The starting design was a 63-residue minibinder whose two helices lay against an HU family DNA-binding protein from Halomonas. All structures and outcomes described here came from computational prediction, and none was measured in a laboratory.

Target sequence: MEKKSDVIRDIAERSGQSQTTVEAVLTALGDSVEANIEEQEKYSLGSLGKLVLRQSAARKGRNPGTGDEINIPAKKTIALRPSSTIKAALNA

Starting design: SDIEEIHEAIIDAFDELIDEIREARNEADGERRRQLDRYLTQFELAQEALFEYFQEKKREEDS

Here is the predicted structure of the unmutated complex.
């Protein structure tokens, strides 16, 4: 499902809400994630789980192609941690 | 930009979990397989919704 209108329609059908309402909620969700993920370092997606920000410290490493020593800068990554119910299903 | 990096990291986090769920689904049968299919659908819909939001956001910044 690759088009915005298809995603909105599917969610509207599952939730029993209008497509206009679903679009407003998804926009608010995107805005909320953007506003909070860096400061809070996590963002709950309800029953799905949560997004967790990870920050790696700057360090030294080696270029695998050349062998030269390089500085690896600090970086941010994000993990999606599934809810405990979903984890149980994955490991059953 | 920093915000585009965050958008990509979120989408990549979804891809990683979706792949894990799909692999587990492919090995499962019966009720466990049906349960994993439902979760897979939920994560794929959530990812697609966020992806479309991030793409729309990028167009607004470029215009």
């Amino acid at each position: 499902m690759e088009k915005k209108s298809d995603v909105i329609r599917d969610i509207a059908e599952r939730s029993g809400q209008s497509q206009t309402t679903v679009e407003a909620v998804l926009t608010a969700l995107g805005d909320s994630v953007e506003a909070n993920i860096e400061e809070q370092e996590k963002y709950s997606l309800g029953s799905l789980g949560k997004l967790v920000l990870r920050q790696s410290a700057a360090r030294k490493g080696r270029n695998p192609g050349t062998g030269d020593e390089i500085n690896i800068p600090a970086k941010k990554t994000i993990a999606l941690r599934p809810s405990s119910t979903i984890k149980a299903a994955l490991n059953a | 930009s920093d915000i585009e990096e965050i958008h990509e990291a979120i989408i990549d986090a979804f891809d990683e979990l979706i792949d894990e769920i799909r692999e587990a689904r492919n090995e499962a049968d019966g009720e466990r397989r049906r349960q994993l299919d439902r979760y897979l659908t939920q994560f794929e819909l959530a990812q697609e919704a966020l992806f479309e939001y991030f793409q729309e956001k990028k167009r607004e910044e470029d215009s």

On the binder's first helix, Ala9, Ile10, Ala13, Phe14 and Leu17 covered a hydrophobic patch formed by the target's strand residues Leu45, Leu51, Ile78 and Leu80. The second helix ran from the target's C-terminal helix, where binder Leu36 and Tyr39 sat, past target Leu48, to the acidic target residues Asp31 and Glu34, which formed salt bridges with binder Lys57. Each candidate introduced mutations into the running best, initially this design, and was compared with it.

## Candidate 1: His7Met

His7, on the binder's first helix, formed a hydrogen bond with target Glu34. With His7Met the candidate ranked worse, and the starting design was kept. No reliable binding arrangement emerged, but the likely cost was that hydrogen bond, since a methionine side chain cannot donate one to a carboxylate.

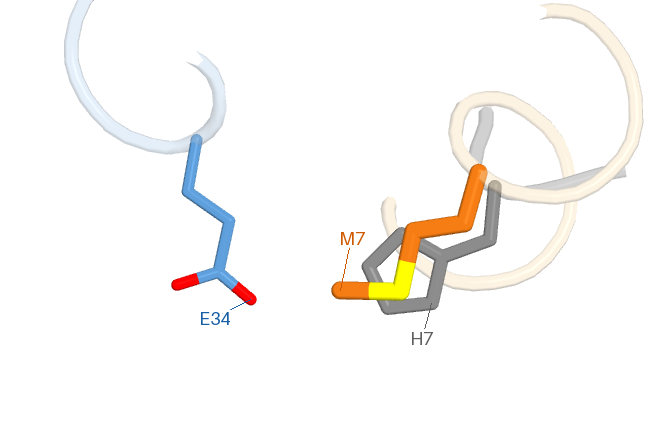
His7Met is shown beside target Glu34, with the old side chain in gray, the new one in orange and the target in blue. Throughout, dashed lines are the polar contacts of just the one model drawn; only those that persist from model to model count as bonds in the text.

## Candidate 2: Ile10Met

Ile10Met changed a first-helix residue that rested on target Leu51 and Ile78. It came out far behind in the prediction and was dropped. The binder could no longer be placed with confidence. Both residues are hydrophobic, so this patch may prefer the compact, branched shape of isoleucine to a longer, flexible chain.

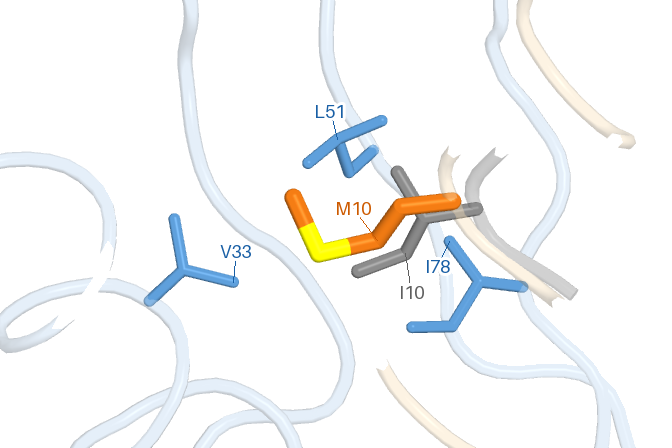
Ile10Met is shown with target Val33, Leu51 and Ile78.

## Candidate 3: Tyr39Gln

Tyr39, on the binder's second helix, lay against Ile86 and Ala89 of the target's C-terminal helix. Tyr39Gln was predicted to destabilize the complex greatly and was discarded. The binder's position became uncertain, plausibly because a slim, polar side chain could not cover that nonpolar surface as the ring had.

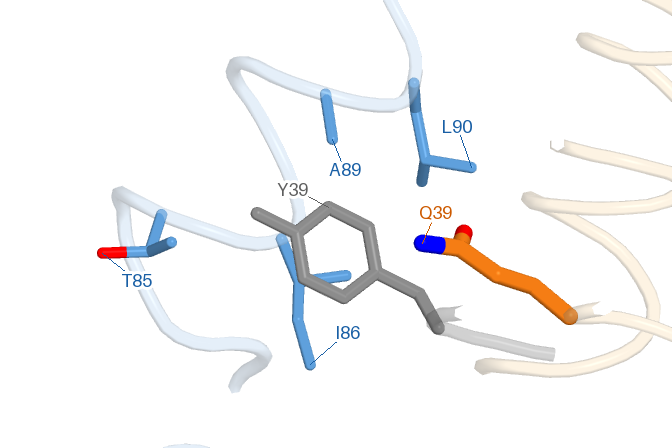
Tyr39Gln is shown with target Thr85, Ile86, Ala89 and Leu90.

## Candidate 4: Tyr39Val

Tyr39Val replaced the same ring, over target Ile86 and Ala89, with a small hydrophobic group. It ranked far worse than the starting design, which remained the running best. No dependable pose was found. Hydrophobicity alone was apparently insufficient here: valine has a short reach and also tends to suit helices poorly.

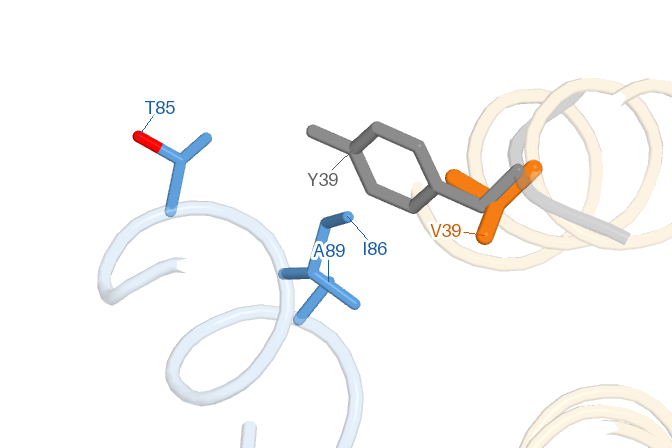
Tyr39Val, laid onto the earlier design's pose, is shown with target Thr85, Ile86 and Ala89.

## Candidate 5: Ala9Leu and Glu56Trp

Ala9Leu enlarged a first-helix residue touching target Ile78, while Glu56Trp changed a second-helix residue that only grazed target Lys4. The pair came out far ahead in the prediction and became the running best.

Leu9 reached target Lys76 as well as Ile78, whereas Trp56 still only brushed Lys4. Elsewhere, binder Ile6 gained contact with target Ile78, and binder Glu48 lost contact with target Val7. Fuller nonpolar coverage of the target strand is a plausible explanation, although neither mutation was tested alone.

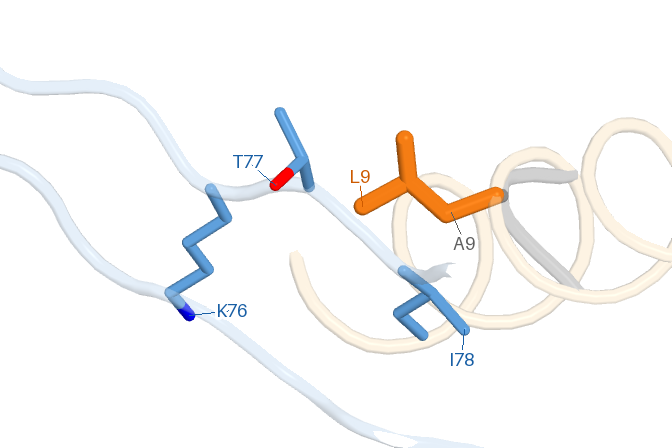
Ala9Leu is shown with target Lys76, Thr77 and Ile78.

## Candidate 6: Leu9Asp and Ala13Val

Leu9Asp altered the leucine lying on target Lys76 and Ile78. One helical turn along, Ala13Val altered the alanine against target Ile78, Ala79 and Leu80. Together they were predicted to destabilize the complex severely, and neither was kept. The new contacts could not be assigned reliably. A carboxylate beside target Ile78 may have been costly to bury, valine may have crowded a space suited to alanine, or both.

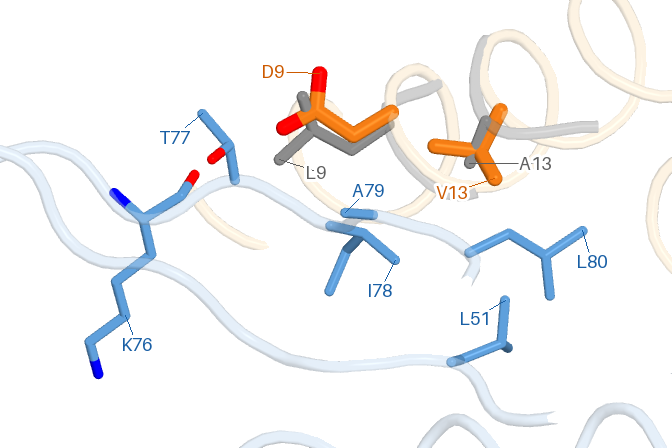
Leu9Asp and Ala13Val are shown with target Leu51 and Lys76 through Leu80.

## Candidate 7: Glu20Ile and Tyr39Phe

Glu20Ile changed a first-helix residue in contact with target Leu90, and Tyr39Phe removed the hydroxyl from the ring over target Ile86 and Ala89. This candidate ranked far worse and was set aside. It gave no trustworthy pose. The earlier contacts did not explain the result, since both new side chains could in principle suit nonpolar neighbors, and the two effects could not be separated.

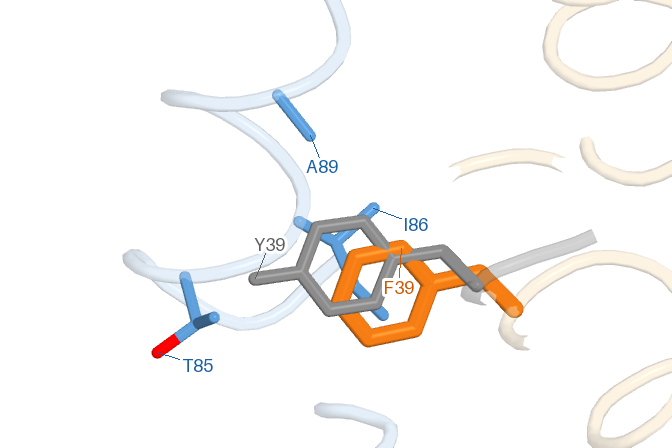
Tyr39Phe is shown with target Thr85, Ile86 and Ala89.

## Candidate 8: Glu52Asp

Glu52Asp shortened an acidic second-helix side chain that leaned on target Lys3 and Lys4. The mutation was predicted to stabilize the complex and was carried forward. Asp52 stayed against Lys4 and formed a hydrogen bond to its backbone, while the Lys3 contact disappeared. With the charge unchanged, the gain probably came from geometry, the shorter chain placing its carboxylate where a backbone amide could reach it.

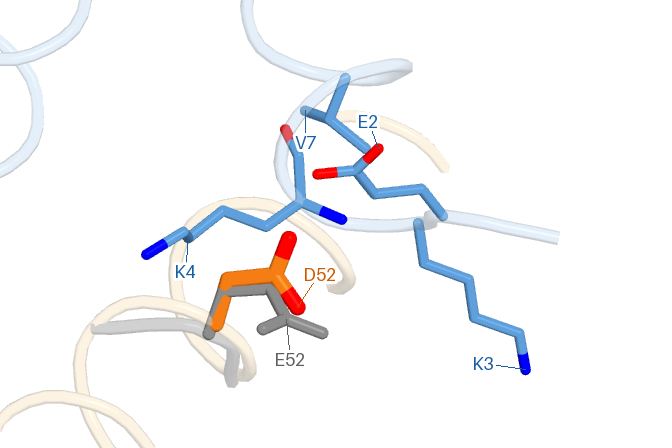
Glu52Asp is shown with target Glu2, Lys3, Lys4 and Val7.

## Candidate 9: Asp2Arg and Tyr39Trp

Asp2Arg reversed a charge near the binder's N terminus, at a position with no lasting target contact. Tyr39Trp enlarged the ring over target Ile86 and Ala89. The combination fell far behind in the prediction, leaving the running best unchanged. How the binder sat was unresolved, and this candidate alone could not show which mutation was responsible.

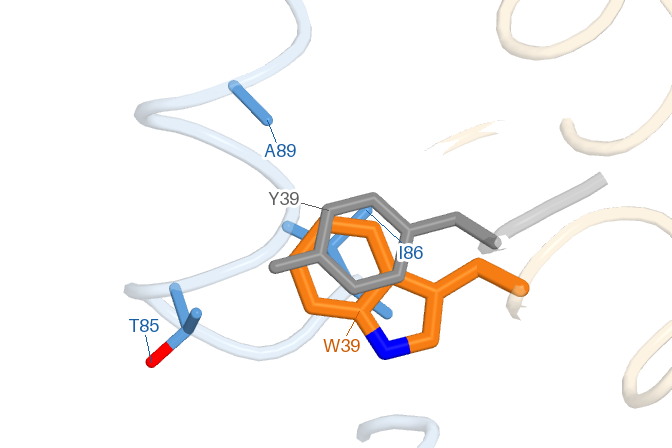
Tyr39Trp is shown with target Thr85, Ile86 and Ala89.

## Candidate 10: Ala46Val

Ala46Val added bulk at a second-helix position that made only glancing contact with target Leu48. It ranked better and became the running best. Val46 itself still scarcely met Leu48, but binder Phe14 gained contact with target Leu51 and binder Tyr53 gained a hydrogen bond to target Glu34. Binder Lys57 lost its packing against Glu34 while keeping the salt bridge. The benefit may therefore have been indirect, through a small shift in how the helices sat.

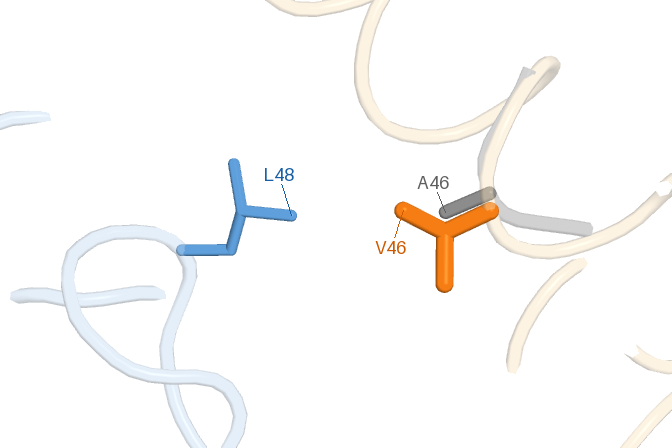
Ala46Val is shown with target Leu48.

## Candidate 11: Glu8Val and Tyr39Trp

Glu8Val changed a first-helix residue with no consistent target contact, and Tyr39Trp changed a ring that by now rested only on target Ile86. The candidate came out about level with the running best and was not adopted. Val8 stayed clear of the target, while Trp39 spread across target Thr85, Ile86 and Ala89. That wider footprint brought the pair no net advantage.

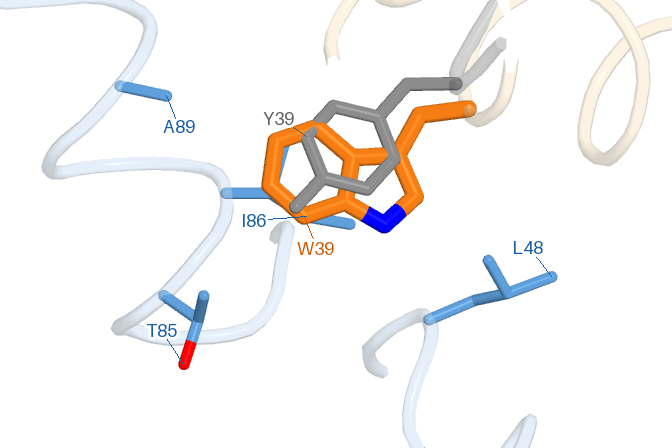
Tyr39Trp is shown with target Leu48, Thr85, Ile86 and Ala89.

## Candidate 12: Lys57Arg

Lys57Arg exchanged one basic residue for another, late in the second helix, at the salt bridge with target Glu34. Predicted stability was essentially unchanged, and lysine was retained. Arg57 made the same bridge, suggesting that either positive side chain could serve.

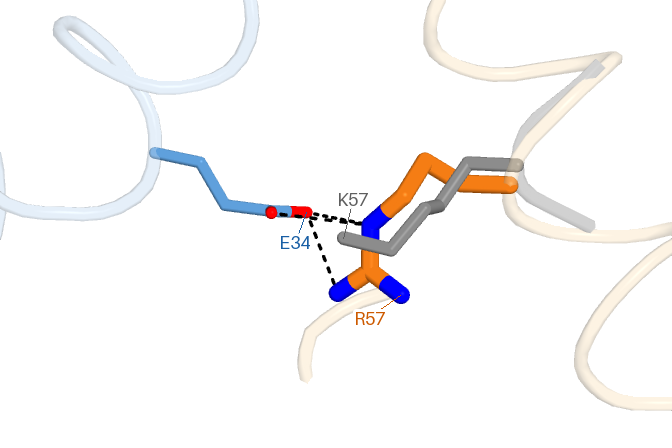
Lys57Arg is shown with target Glu34.

## Candidate 13: Tyr39Trp

Tyr39Trp was next made alone, replacing the tyrosine on target Ile86. It ranked about the same as the running best, so tyrosine stayed. Trp39 again covered target Thr85, Ile86 and Ala89, suggesting that another large ring could do the same job. This cast suspicion on Asp2Arg in candidate 9, but that candidate also lacked Val46, so the comparison was not conclusive.

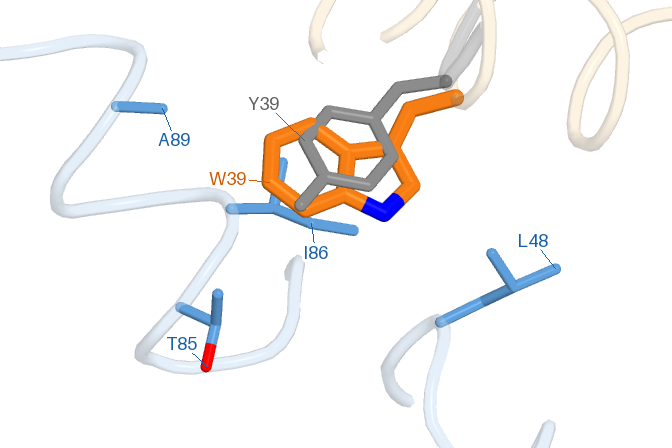
Tyr39Trp is shown among target Leu48, Thr85, Ile86 and Ala89.

## Candidate 14: Leu36Phe and Tyr53His

On the second helix, Leu36Phe changed a residue against target Ala89 and Leu90. Tyr53His changed one that lay along target Thr27, Gly30, Asp31 and Glu34 and formed hydrogen bonds with both acids. The pair came out behind in the prediction and was not kept.

Phe36 retained the leucine's partners. His53 kept Thr27, Gly30 and the bond to Asp31 but no longer reached Glu34. Binder Arg32 also lost its hydrogen bond to the backbone of target Leu90, and binder Leu45 lost contact with target Arg14. Binder Ala13, Phe54 and Lys57 gained contacts with target Leu80, Glu34 and Asp31, respectively, which apparently did not compensate. Either histidine's shorter reach or a displacement by the bulkier Phe36 could have contributed.

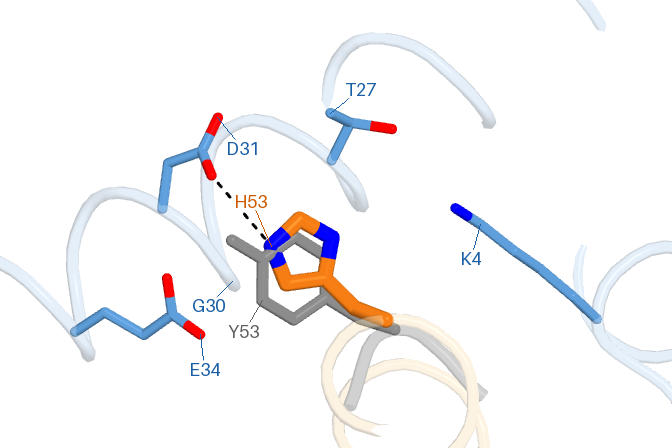
Tyr53His is shown with target Lys4, Thr27, Gly30, Asp31 and Glu34.

## Candidate 15: Asp2Glu

Asp2Glu lengthened an acidic residue at the start of the first helix that did not engage the target. The ranking hardly moved, and the running best stood. Binder Glu2 likewise made no persistent contact. It preserved a negative charge, generally favorable at a helix's N terminus, which may explain the tolerance.

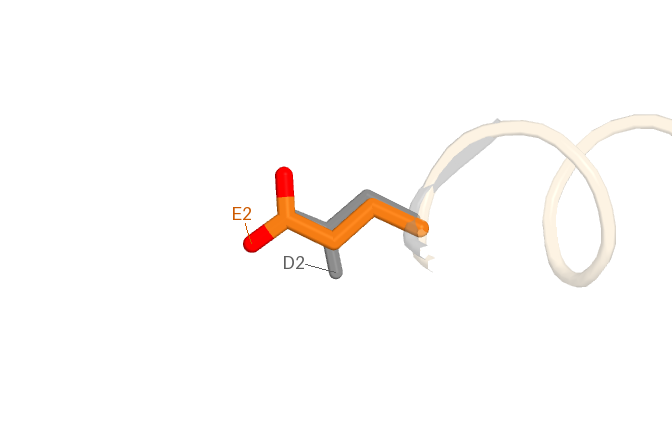
Asp2Glu is shown with no target residue near enough to be drawn.

## Candidate 16: Asn26Asp and Lys57Arg

Asn26Asp, at a first-helix position without a regular target partner, was combined with Lys57Arg at the salt bridge to target Glu34. The candidate was roughly even with the running best in the prediction, and neither mutation was carried forward. Asp26 remained outside the interface and Arg57 preserved the bridge, consistent with the neutral result for Lys57Arg alone.

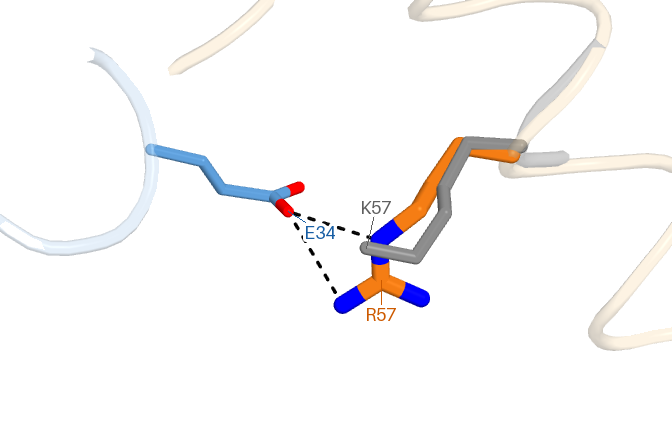
Lys57Arg is shown beside target Glu34.

## Candidate 17: Phe43Leu

Phe43Leu reduced a second-helix side chain nestled among target Leu48, Leu80 and Ile86. It ranked on a par with the running best, and phenylalanine was kept. Leu43 touched only Leu48, but binder Ala13 picked up target Leu80 and binder Ile21 picked up target Ile86. These contacts may have made up for the missing ring.

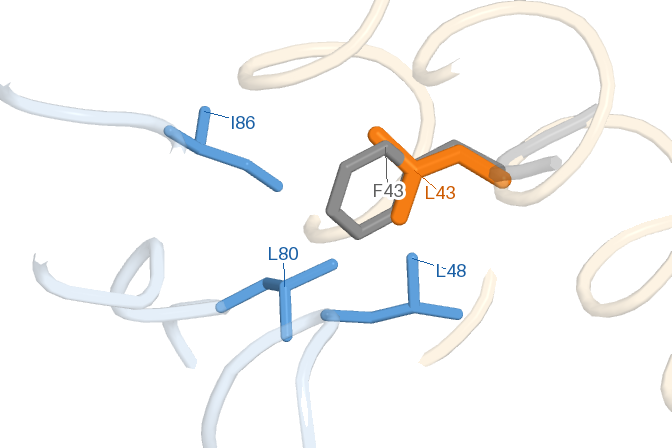
Phe43Leu is shown with target Leu48, Leu80 and Ile86.

## The overall best design

Candidate 10 was the overall best, carrying Ala9Leu, Ala46Val, Glu52Asp and Glu56Trp. It ranked far better than the starting design, and its interface was predicted with confidence.

Final design: SDIEEIHELIIDAFDELIDEIREARNEADGERRRQLDRYLTQFELVQEALFDYFQWKKREEDS

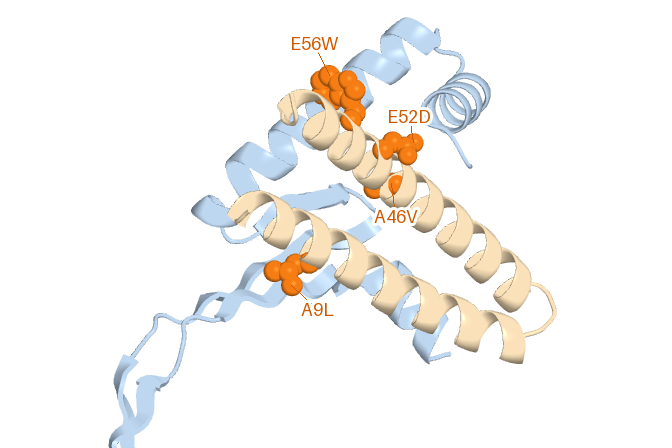
The whole final complex is shown with the target in pale blue, the binder in pale orange and the side chains that differ from the start as orange spheres.

The predictions favored a binder that covered the target's strands with well-fitted hydrophobic side chains: Leu9, Ile10, Ala13, Phe14 and Leu17, joined by phenylalanine or leucine at position 43 and supported by Val46. Against the target's C-terminal helix, they favored tyrosine at binder position 39, with tryptophan comparable in the final background. Binder Leu36 added nonpolar contact there, and binder Arg32 bonded to the target backbone.

At the polar end of the interface, the favored binder offered hydrogen-bond donors, His7 and Tyr53, to the target's acidic Asp31 and Glu34 patch. It also placed lysine or arginine at position 57 opposite target Glu34, and a short acidic Asp52 at the backbone of target Lys4.

The predictions argued against methionine at binder positions 7 and 10, and against glutamine or valine at 39. They also disfavored Leu9Asp with Ala13Val, Glu20Ile with Tyr39Phe, Asp2Arg with Tyr39Trp, and Leu36Phe with Tyr53His, although those cautions applied only to the pairs as tested.